Redesigning a minibinder against a DUF1266 domain-containing protein

The target, a DUF1266 domain-containing protein from Paenibacillus macerans: MITLSLKKNEVANAEQLKDRIRTLLDADADLYREYRRIHRILFVLPEAARSKYIEARQGGGDHAKLVLVNHCLHQLPSGNIAGYGAAWAVALSRIGRAKGWLTAEEAWQYKLAAARFAQSCYDSWGEFFIAHSIGSLFSQPNPKLKETLLVTGMVSLMEGSSLLYRKAKWDMNLEPD

The starting binder, 63 residues long: MDAEEFLEILEKTTEDEDLKEFLKKVRKKAKKLSKEEAQFLYKNIFLIIGFIDDDDDPLPLLF

Co-folded model of the target and the binder:
Amino acid sequence: MITLSLKKNEVANAEQLKDRIRTLLDADADLYREYRRIHRILFVLPEAARSKYIEARQGGGDHAKLVLVNHCLHQLPSGNIAGYGAAWAVALSRIGRAKGWLTAEEAWQYKLAAARFAQSCYDSWGEFFIAHSIGSLFSQPNPKLKETLLVTGMVSLMEGSSLLYRKAKWDMNLEPD
Amino acid sequence: MDAEEFLEILEKTTEDEDLKEFLKKVRKKAKKLSKEEAQFLYKNIFLIIGFIDDDDDPLPLLF
Repeated sequence: MITLSLKKNEVANAEQLKDRIRTLLDADADLYREYRRIHRILFVLPEAARSKYIEARQGGGDHAKLVLVNHCLHQLPSGNIAGYGAAWAVALSRIGRAKGWLTAEEAWQYKLAAARFAQSCYDSWGEFFIAHSIGSLFSQPNPKLKETLLVTGMVSLMEGSSLLYRKAKWDMNLEPD
Repeated sequence: MDAEEFLEILEKTTEDEDLKEFLKKVRKKAKKLSKEEAQFLYKNIFLIIGFIDDDDDPLPLLF
């Protein structure tokens, strides 16, 4: 996981790791803007017009992303997938600490920044899980996946688990004392 | 190591009964999925578990 994750994120050293984390926690990052742009276009169209818009772009490089966003309009009405980036920022912070690229203090501050970022984007754990799952699909679109069933299945597993109940309330105070 | 292997080891070795039960449910669901769908499920479960965990210890470096 760690070696493959670093290659996929094109991270070879501490400075590239920090740059990637900062990008993941940037509300205006290209990935998040791309989703919102497509979402806004499709959201204002009637269903028949959405189908025609997507069909007209069937040969385009972004066709799989258009199909995904169209399927997820009702599940993620905000069009905000930044929760995906927040989860990756925490994972990269732990990888960075384990590789000796981050001190314990640096890794903790990135984790807090990721938690605050997610908290600013969503009102609940459920909303976060939806956004995370859709963002994961959007970052690597695969037309063979049944996106809405996978998103629903992810949320059901997490919300039906006593694990989440034990860990934290969504609205916990993340400010230093 | 990939997310499936990591989570299988975690399921077997954890002393947290809630986590063990949760990971068993994940594995049962993954068995009903295609390979690509199961990989998606495991990857996202790995990331979400790491996000909700308030422990700052490093994840295993078996990769």

The site is largely helical. Binder helix 3 runs past target Met154, His132, Trp88 and Trp125, while helix 2 lies against target Leu157 and Leu163. An acidic binder loop faces target Arg94 and Lys111.

All structures and outcomes here come from prediction and may not reflect real binding. Each design is made from, and compared with, the best one so far, called the baseline.

1. The A3Y, D56Y variant is predicted to bind the target better. Binder Asp56 only grazes target Arg97 and Trp108, whereas Tyr56 rests against target Arg94, plausibly because a flat ring suits arginine's broad side chain. Binder Tyr3, like the alanine before it, makes only glancing contact. Elsewhere, binder Glu36 gains a salt bridge to target Lys144, and binder Lys43 a hydrogen bond to target Tyr84. Neither swap can be credited alone, and both enter the baseline.

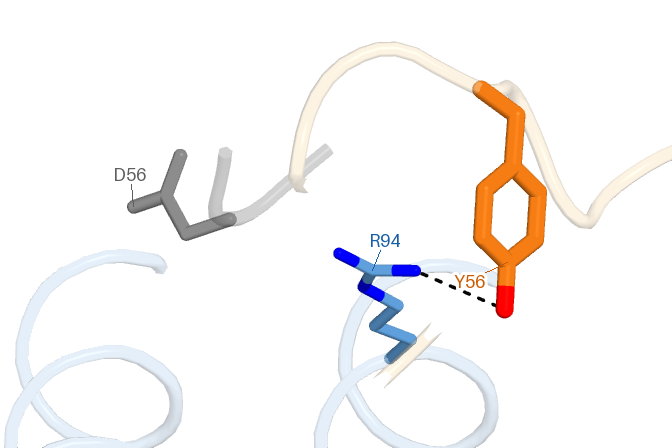
D56Y beside target Arg94, with the old binder laid onto the new pose, the old side chain gray, the new one orange and the target's residues blue. Here and below, any dashes link polar atoms that lie close in one sampled model; only those that persist from model to model count as bonds in the text.

2. K25R with L47Q is predicted to reduce affinity relative to the baseline. Binder Arg25 hydrogen-bonds to the backbone of target Leu157, which Lys25 only brushes. Binder Leu47 lies against target Ala87, Trp88 and His132, while Gln47 touches Trp88 and Ala91 and hydrogen-bonds to His132. Binder Asn44 loses its own bond to that histidine, so the new polar contacts may be a poor trade. Neither swap is kept.

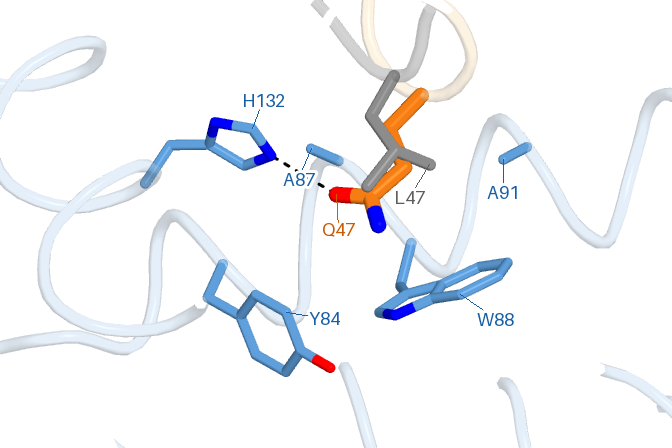
L47Q among target Ala87, Trp88, Ala91 and His132.

3. Modeling suggests that, upon I52F, the binder retains about the same affinity. Binder Ile52 contacts target Trp125, Phe129 and Lys167, and the larger ring also reaches Met158, Leu163 and Leu164. Neighboring binder Asp53, however, loses its salt bridge to target Lys167, which may offset the added packing. The baseline stands.

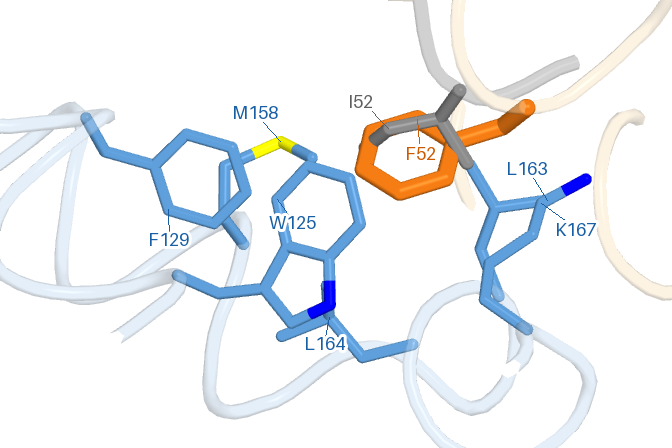
I52F with target Trp125, Phe129, Met158, Leu163, Leu164 and Lys167.

4. The model estimates that E37D with L61K diminishes binding. Binder Asp37 keeps the glutamate's contacts with target Leu145 and Leu150 and adds a hydrogen bond to the backbone of Lys146. Binder position 61 has no lasting contact as either residue. The salt bridge from binder Glu36 to target Lys144 disappears, but the contacts give no clear cause for the decline. Both swaps are set aside.

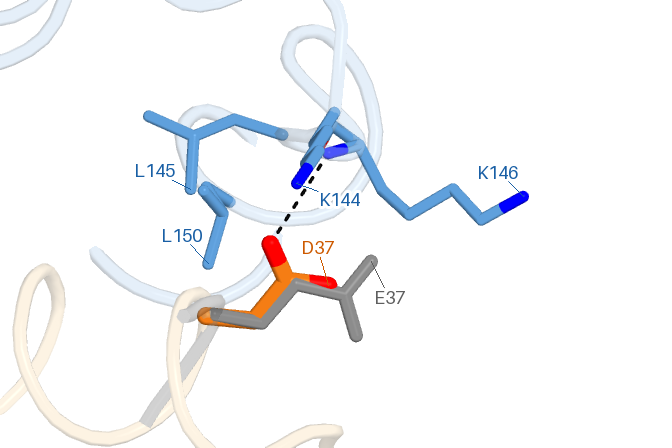
E37D near target Lys144, Leu145, Lys146 and Leu150.

5. The variant with L47Q alone is expected to bind worse and is dropped. Binder Gln47 still touches target Ala87 and Trp88, and exchanges leucine's packing against His132 for a hydrogen bond. With the swap isolated, the likely lesson is that this mostly nonpolar spot suits an amide poorly: one hydrogen bond need not repay the cost of stripping water from a polar group.

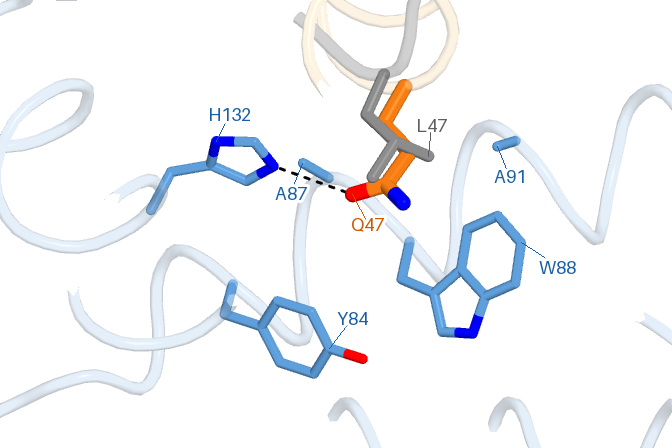
L47Q with target Tyr84, Ala87, Trp88, Ala91 and His132.

6. E36D, L41F and N44H together are predicted to reduce affinity. The shorter binder Asp36 loses the salt bridge to target Lys144. Binder position 41 moves its contact from target Leu157 to Met154. Binder His44 still fits against target His132 and Met154 but lacks asparagine's hydrogen bonds to His132 and Ser136. Any of these could contribute, and none is kept.

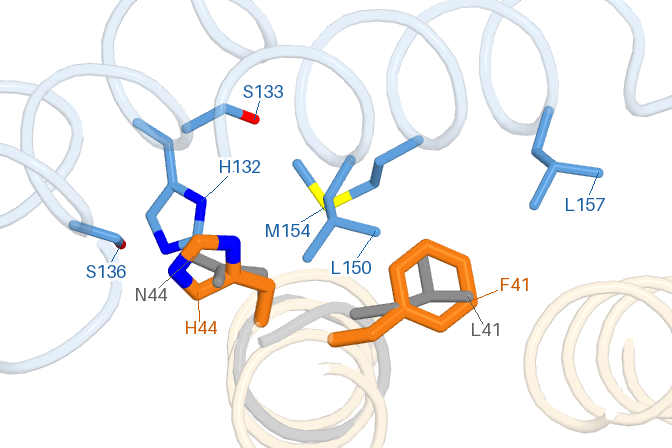
N44H and L41F with target His132, Ser133, Ser136, Met154 and Leu157.

7. Modeling suggests that, upon F40V, I49M and F51L, the binder loses much of its affinity, and no reliable pose emerges. In the baseline, binder Phe40 covers target Ser136, Leu137, Leu145 and Leu150. Binder Phe51 fills a pocket that includes target Ala86, Ala87, Val90, Trp125 and Phe128, while binder Ile49 only skims target Leu163. Shrinking two well-packed rings is the probable cause, although their shares cannot be separated. The baseline is unchanged.

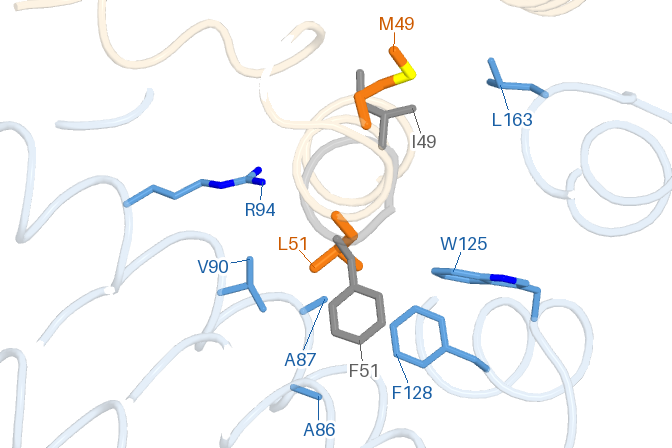
F51L and I49M with target Ala86, Ala87, Val90, Trp125, Phe128 and Leu163.

8. By the model's estimate, F51E with D54K sharply diminishes binding, and the binder cannot be placed with confidence. The first swap puts a charge where binder Phe51 occupies a hydrophobic pocket. The second reverses the charge of binder Asp54, which forms salt bridges with target Arg94 and Lys111. Either could be costly, and both are discarded.

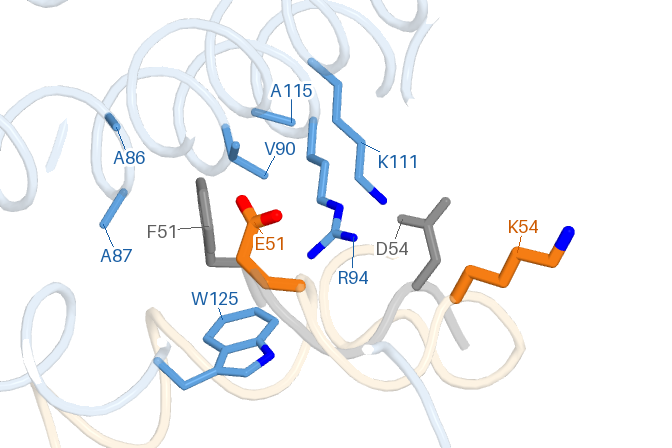
F51E and D54K with target Ala87, Val90, Arg94, Lys111 and Trp125.

9. The N44Q, L47A, L62F variant shows no predicted gain or loss. Binder Gln44 gives up the hydrogen bond to target Ser136 and makes one to Ser133. Binder Ala47 retains only the contact with target Trp88, and binder Phe62 reaches target Ile2, where leucine only grazes Ala98. Tolerance of alanine suggests that glutamine's drawback at position 47 is polarity, though the companion swaps could mask a loss. The baseline stays.

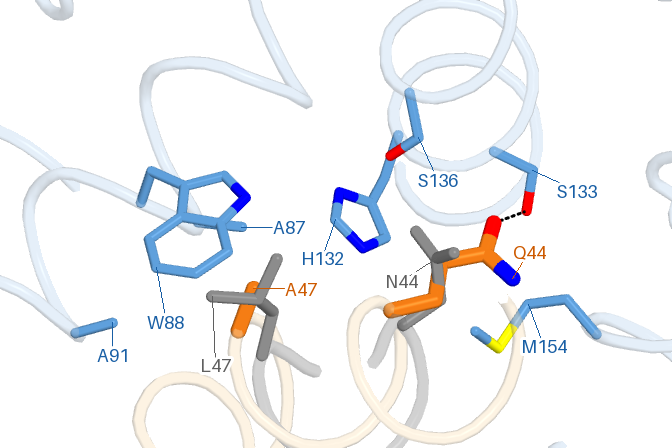
N44Q and L47A with target Trp88, His132, Ser133 and Ser136.

10. The combination of L19I, I52F and F63V is predicted to enhance affinity. Binder Ile19 touches target Leu163 just as leucine does, and binder position 63 has no stable contact before or after. Binder Phe52 again extends its packing to target Met158, Leu163 and Leu164. Since I52F alone is about neutral in design 3, the gain appears to need at least one of the other swaps, in a way their contacts do not reveal. All three are carried forward.

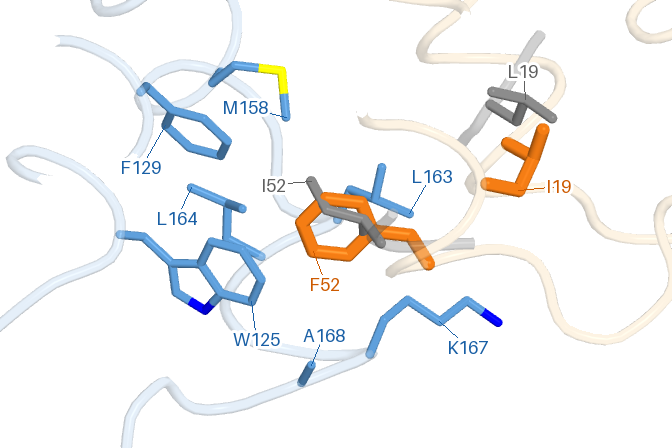
I52F and L19I with target Trp125, Phe129, Met158, Leu163 and Leu164.

11. Modeling suggests that F52Y with L62F costs the binder affinity. Binder Tyr52 keeps only target Leu164 from the hydrophobic cluster around Phe52, perhaps because its hydroxyl is hard to accommodate there. Binder position 62 trades target Ile2 for Ile95, and the salt bridge from binder Glu36 to target Lys144 is lost. The swaps are not separated, and neither is retained.

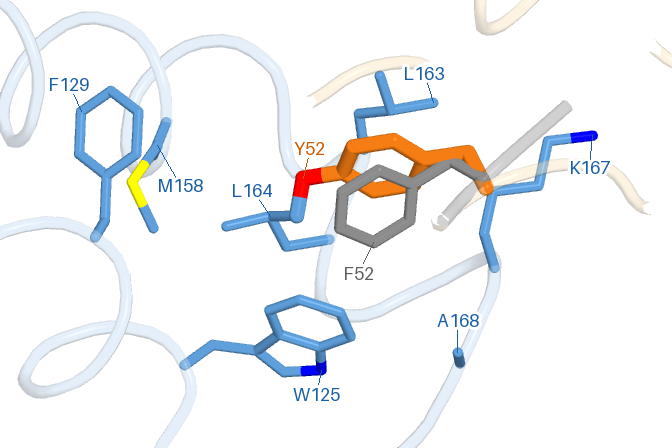
F52Y with target Trp125, Phe129, Met158, Leu163 and Leu164.

12. The model estimates that D53Y greatly boosts binding. Binder Asp53 only brushes target Arg94 and Lys111, and Tyr53 makes no persistent contact at all, so direct contacts do not explain the gain. Removing one charge from a crowded run of aspartates may let the loop settle differently. Binder Asp54 does gain a backbone hydrogen bond to target Arg94, and farther away binder Lys25 bonds to the backbone of target Gly160 and binder Tyr3 meets target Leu6. This design becomes the baseline.

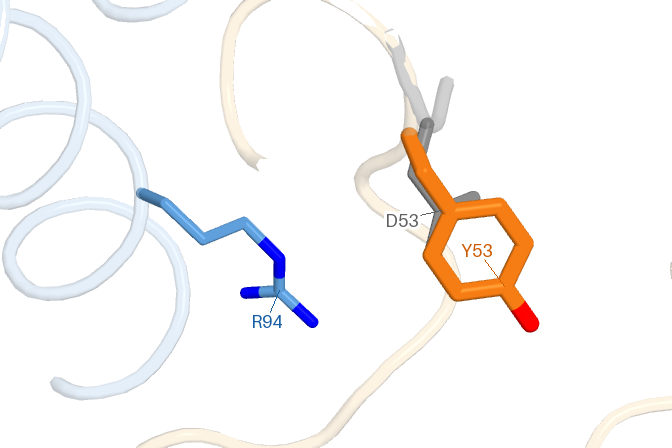
D53Y near target Arg94.

13. The L41F, K43L variant is expected to bind worse. Binder Phe41 adds target Met154 to the existing Leu157 contact, and binder Leu43 settles against target Trp88, which lysine only grazes. However, binder Gly50 loses its backbone hydrogen bond to target Lys111, and binder Phe51 loses touch with target Ala115. The added packing may disturb the fit farther along the helix. Both swaps are dropped.

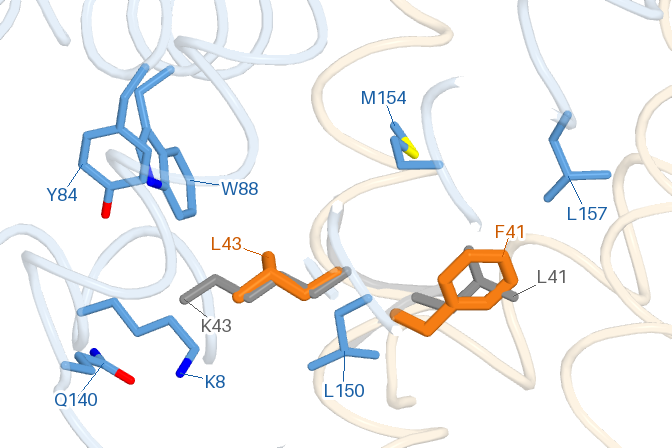
K43L and L41F with target Tyr84, Trp88, Gln140, Met154 and Leu157.

14. L41F, I45V and L47Q, compared with the baseline, are predicted to reduce affinity. Binder Phe41 again spans target Met154 and Leu157, while the smaller binder Val45 largely gives up isoleucine's contact with Met154. Binder Gln47 hydrogen-bonds to target His132 from beside Trp88. The result agrees with design 5, although glutamine need not be the only cause. None is adopted.

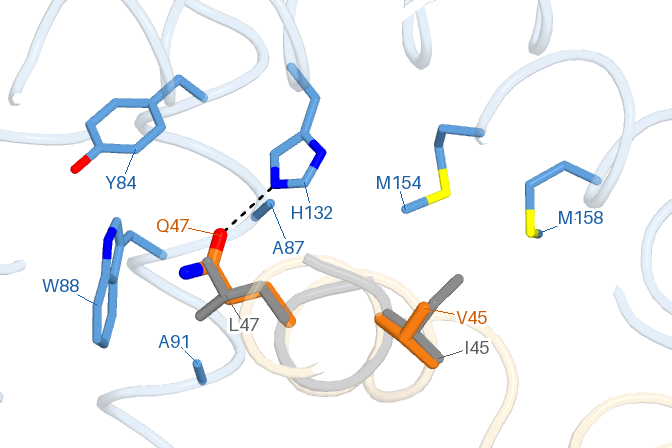
L47Q and I45V with target Ala87, Trp88, Ala91, His132 and Met154.

15. Modeling suggests that, upon N44L and L47Q, the binder loses affinity. Binder Leu44 lies against target His132, Ser133 and Met154, but its side chain cannot make asparagine's hydrogen bonds. Binder Gln47 once more bonds to target His132 where leucine packs against it. Glutamine, unfavorable on its own, is a likely contributor. The baseline is retained.

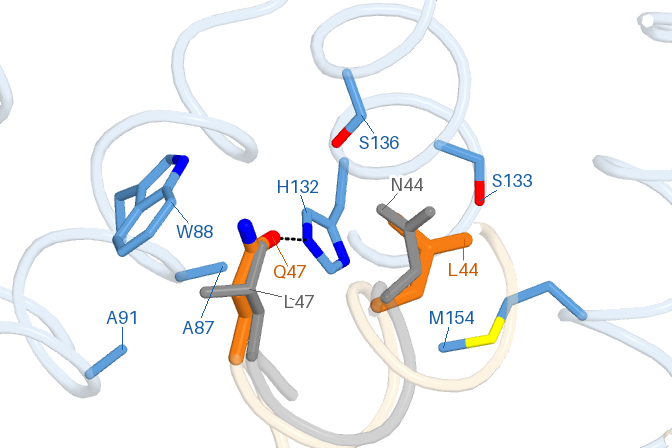
L47Q and N44L with target Trp88, His132, Ser133, Ser136 and Met154.

16. The model estimates that E37A, N44L and I45V leave binding about unchanged. Binder Ala37 keeps only a light touch on target Leu150, and binder Val45 loses target Met154. Binder Leu44 packs as in design 15 and has a backbone hydrogen bond to target His132. Asparagine's side-chain bonds thus seem dispensable in this combination, which points further toward Gln47 as the trouble in design 15. The swaps are not carried forward.

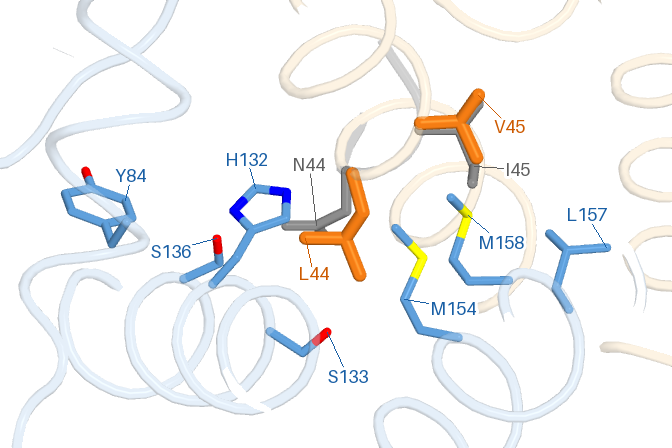
N44L and I45V with target His132, Ser133, Ser136 and Met154.

17. The K29Y, K43L, D57E variant is predicted to bind worse, and its pose shifts. Binder Tyr29 touches the same target residues as lysine, Gly153 and Leu157. Binder Leu43 again leans on target Trp88, and binder Glu57 loses aspartate's faint contacts with target Arg94 and Ala98. As in design 13, binder Phe51 parts from target Ala115, casting suspicion on the shared K43L without isolating it. All three are rejected.

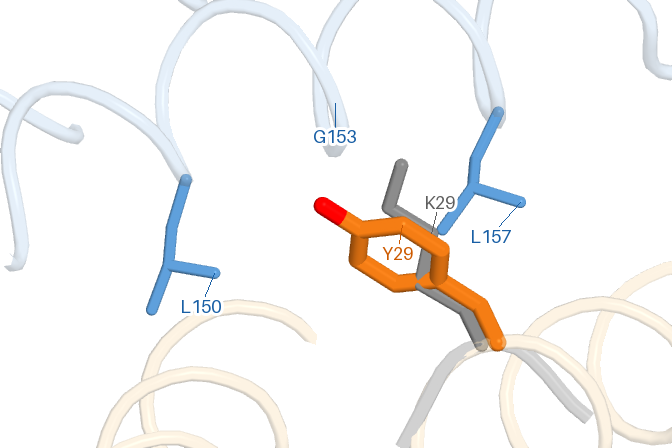
K29Y with target Leu150, Gly153 and Leu157.

18. Y3L, F22M and F52A are predicted to reduce affinity severely, leaving no dependable pose. In the baseline, binder Tyr3 touches target Leu6, binder Phe22 lies on target Met158, Ser161 and Leu164, and binder Phe52 contacts target Trp125, Leu164, Lys167 and Ala168. Removing three rings, two of them flanking target Leu164, probably takes away too much packing. The baseline stands.

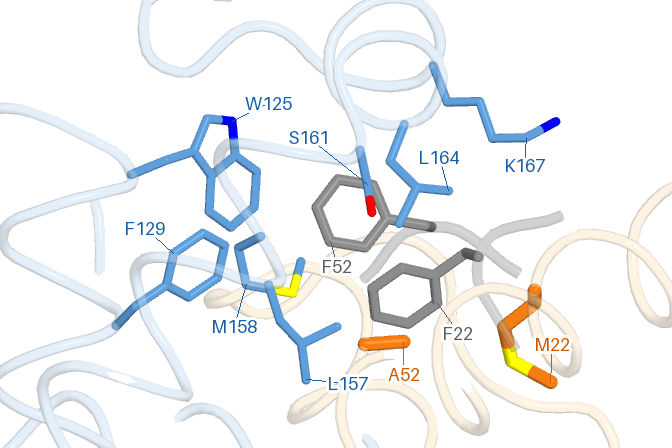
F52A and F22M, with the variant laid onto the earlier design's pose, beside target Trp125, Met158, Ser161, Leu164 and Lys167.

The best overall is design 12, which carries A3Y, L19I, I52F, D53Y, D56Y and F63V. It is predicted to bind far better than the starting binder, with a confidently modeled interface.

Its sequence: MDYEEFLEILEKTTEDEDIKEFLKKVRKKAKKLSKEEAQFLYKNIFLIIGFFYDDYDPLPLLV

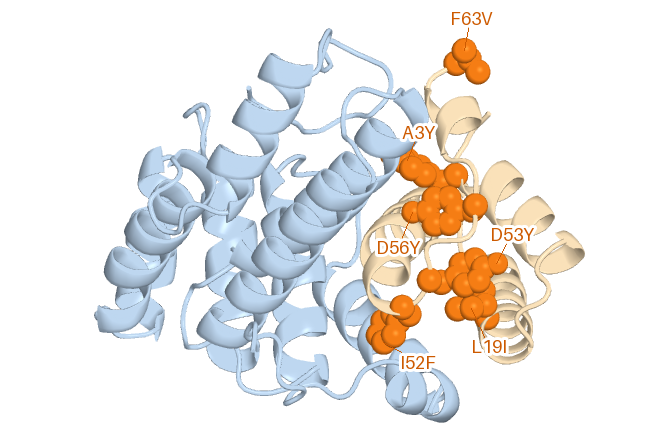
The final complex, with the target pale blue, the binder pale orange and the side chains that differ from the start as orange spheres.

The predictions favor a hydrophobic face built around four binder phenylalanines. Phe51 fills the pocket at target Val90, Trp125 and Phe128, Phe40 covers target Leu137 and Leu150, and Phe22 and Phe52 flank target Leu164. Every design that makes one of them nonaromatic fares far worse, though always alongside other swaps. At position 52, isoleucine serves about as well as phenylalanine when the two are compared directly, while tyrosine and alanine appear only in poorer designs.

Between these rings, the predictions favor a nonpolar residue at binder position 47, against target Trp88, and disfavor glutamine despite its hydrogen bond. Binder positions 37, 44 and 45 appear more forgiving. Phenylalanine at 41 and leucine at 43 are best avoided, since they add packing yet occur only in designs predicted to bind worse.

In the binder loop, the favored arrangement keeps Asp54 near target Arg94 and Arg97, rests Tyr56 against Arg94, and has tyrosine in place of aspartate at 53. That last swap gives the largest predicted gain without a steady contact of its own, so the residues that may shape the loop deserve as much attention as those that touch the target.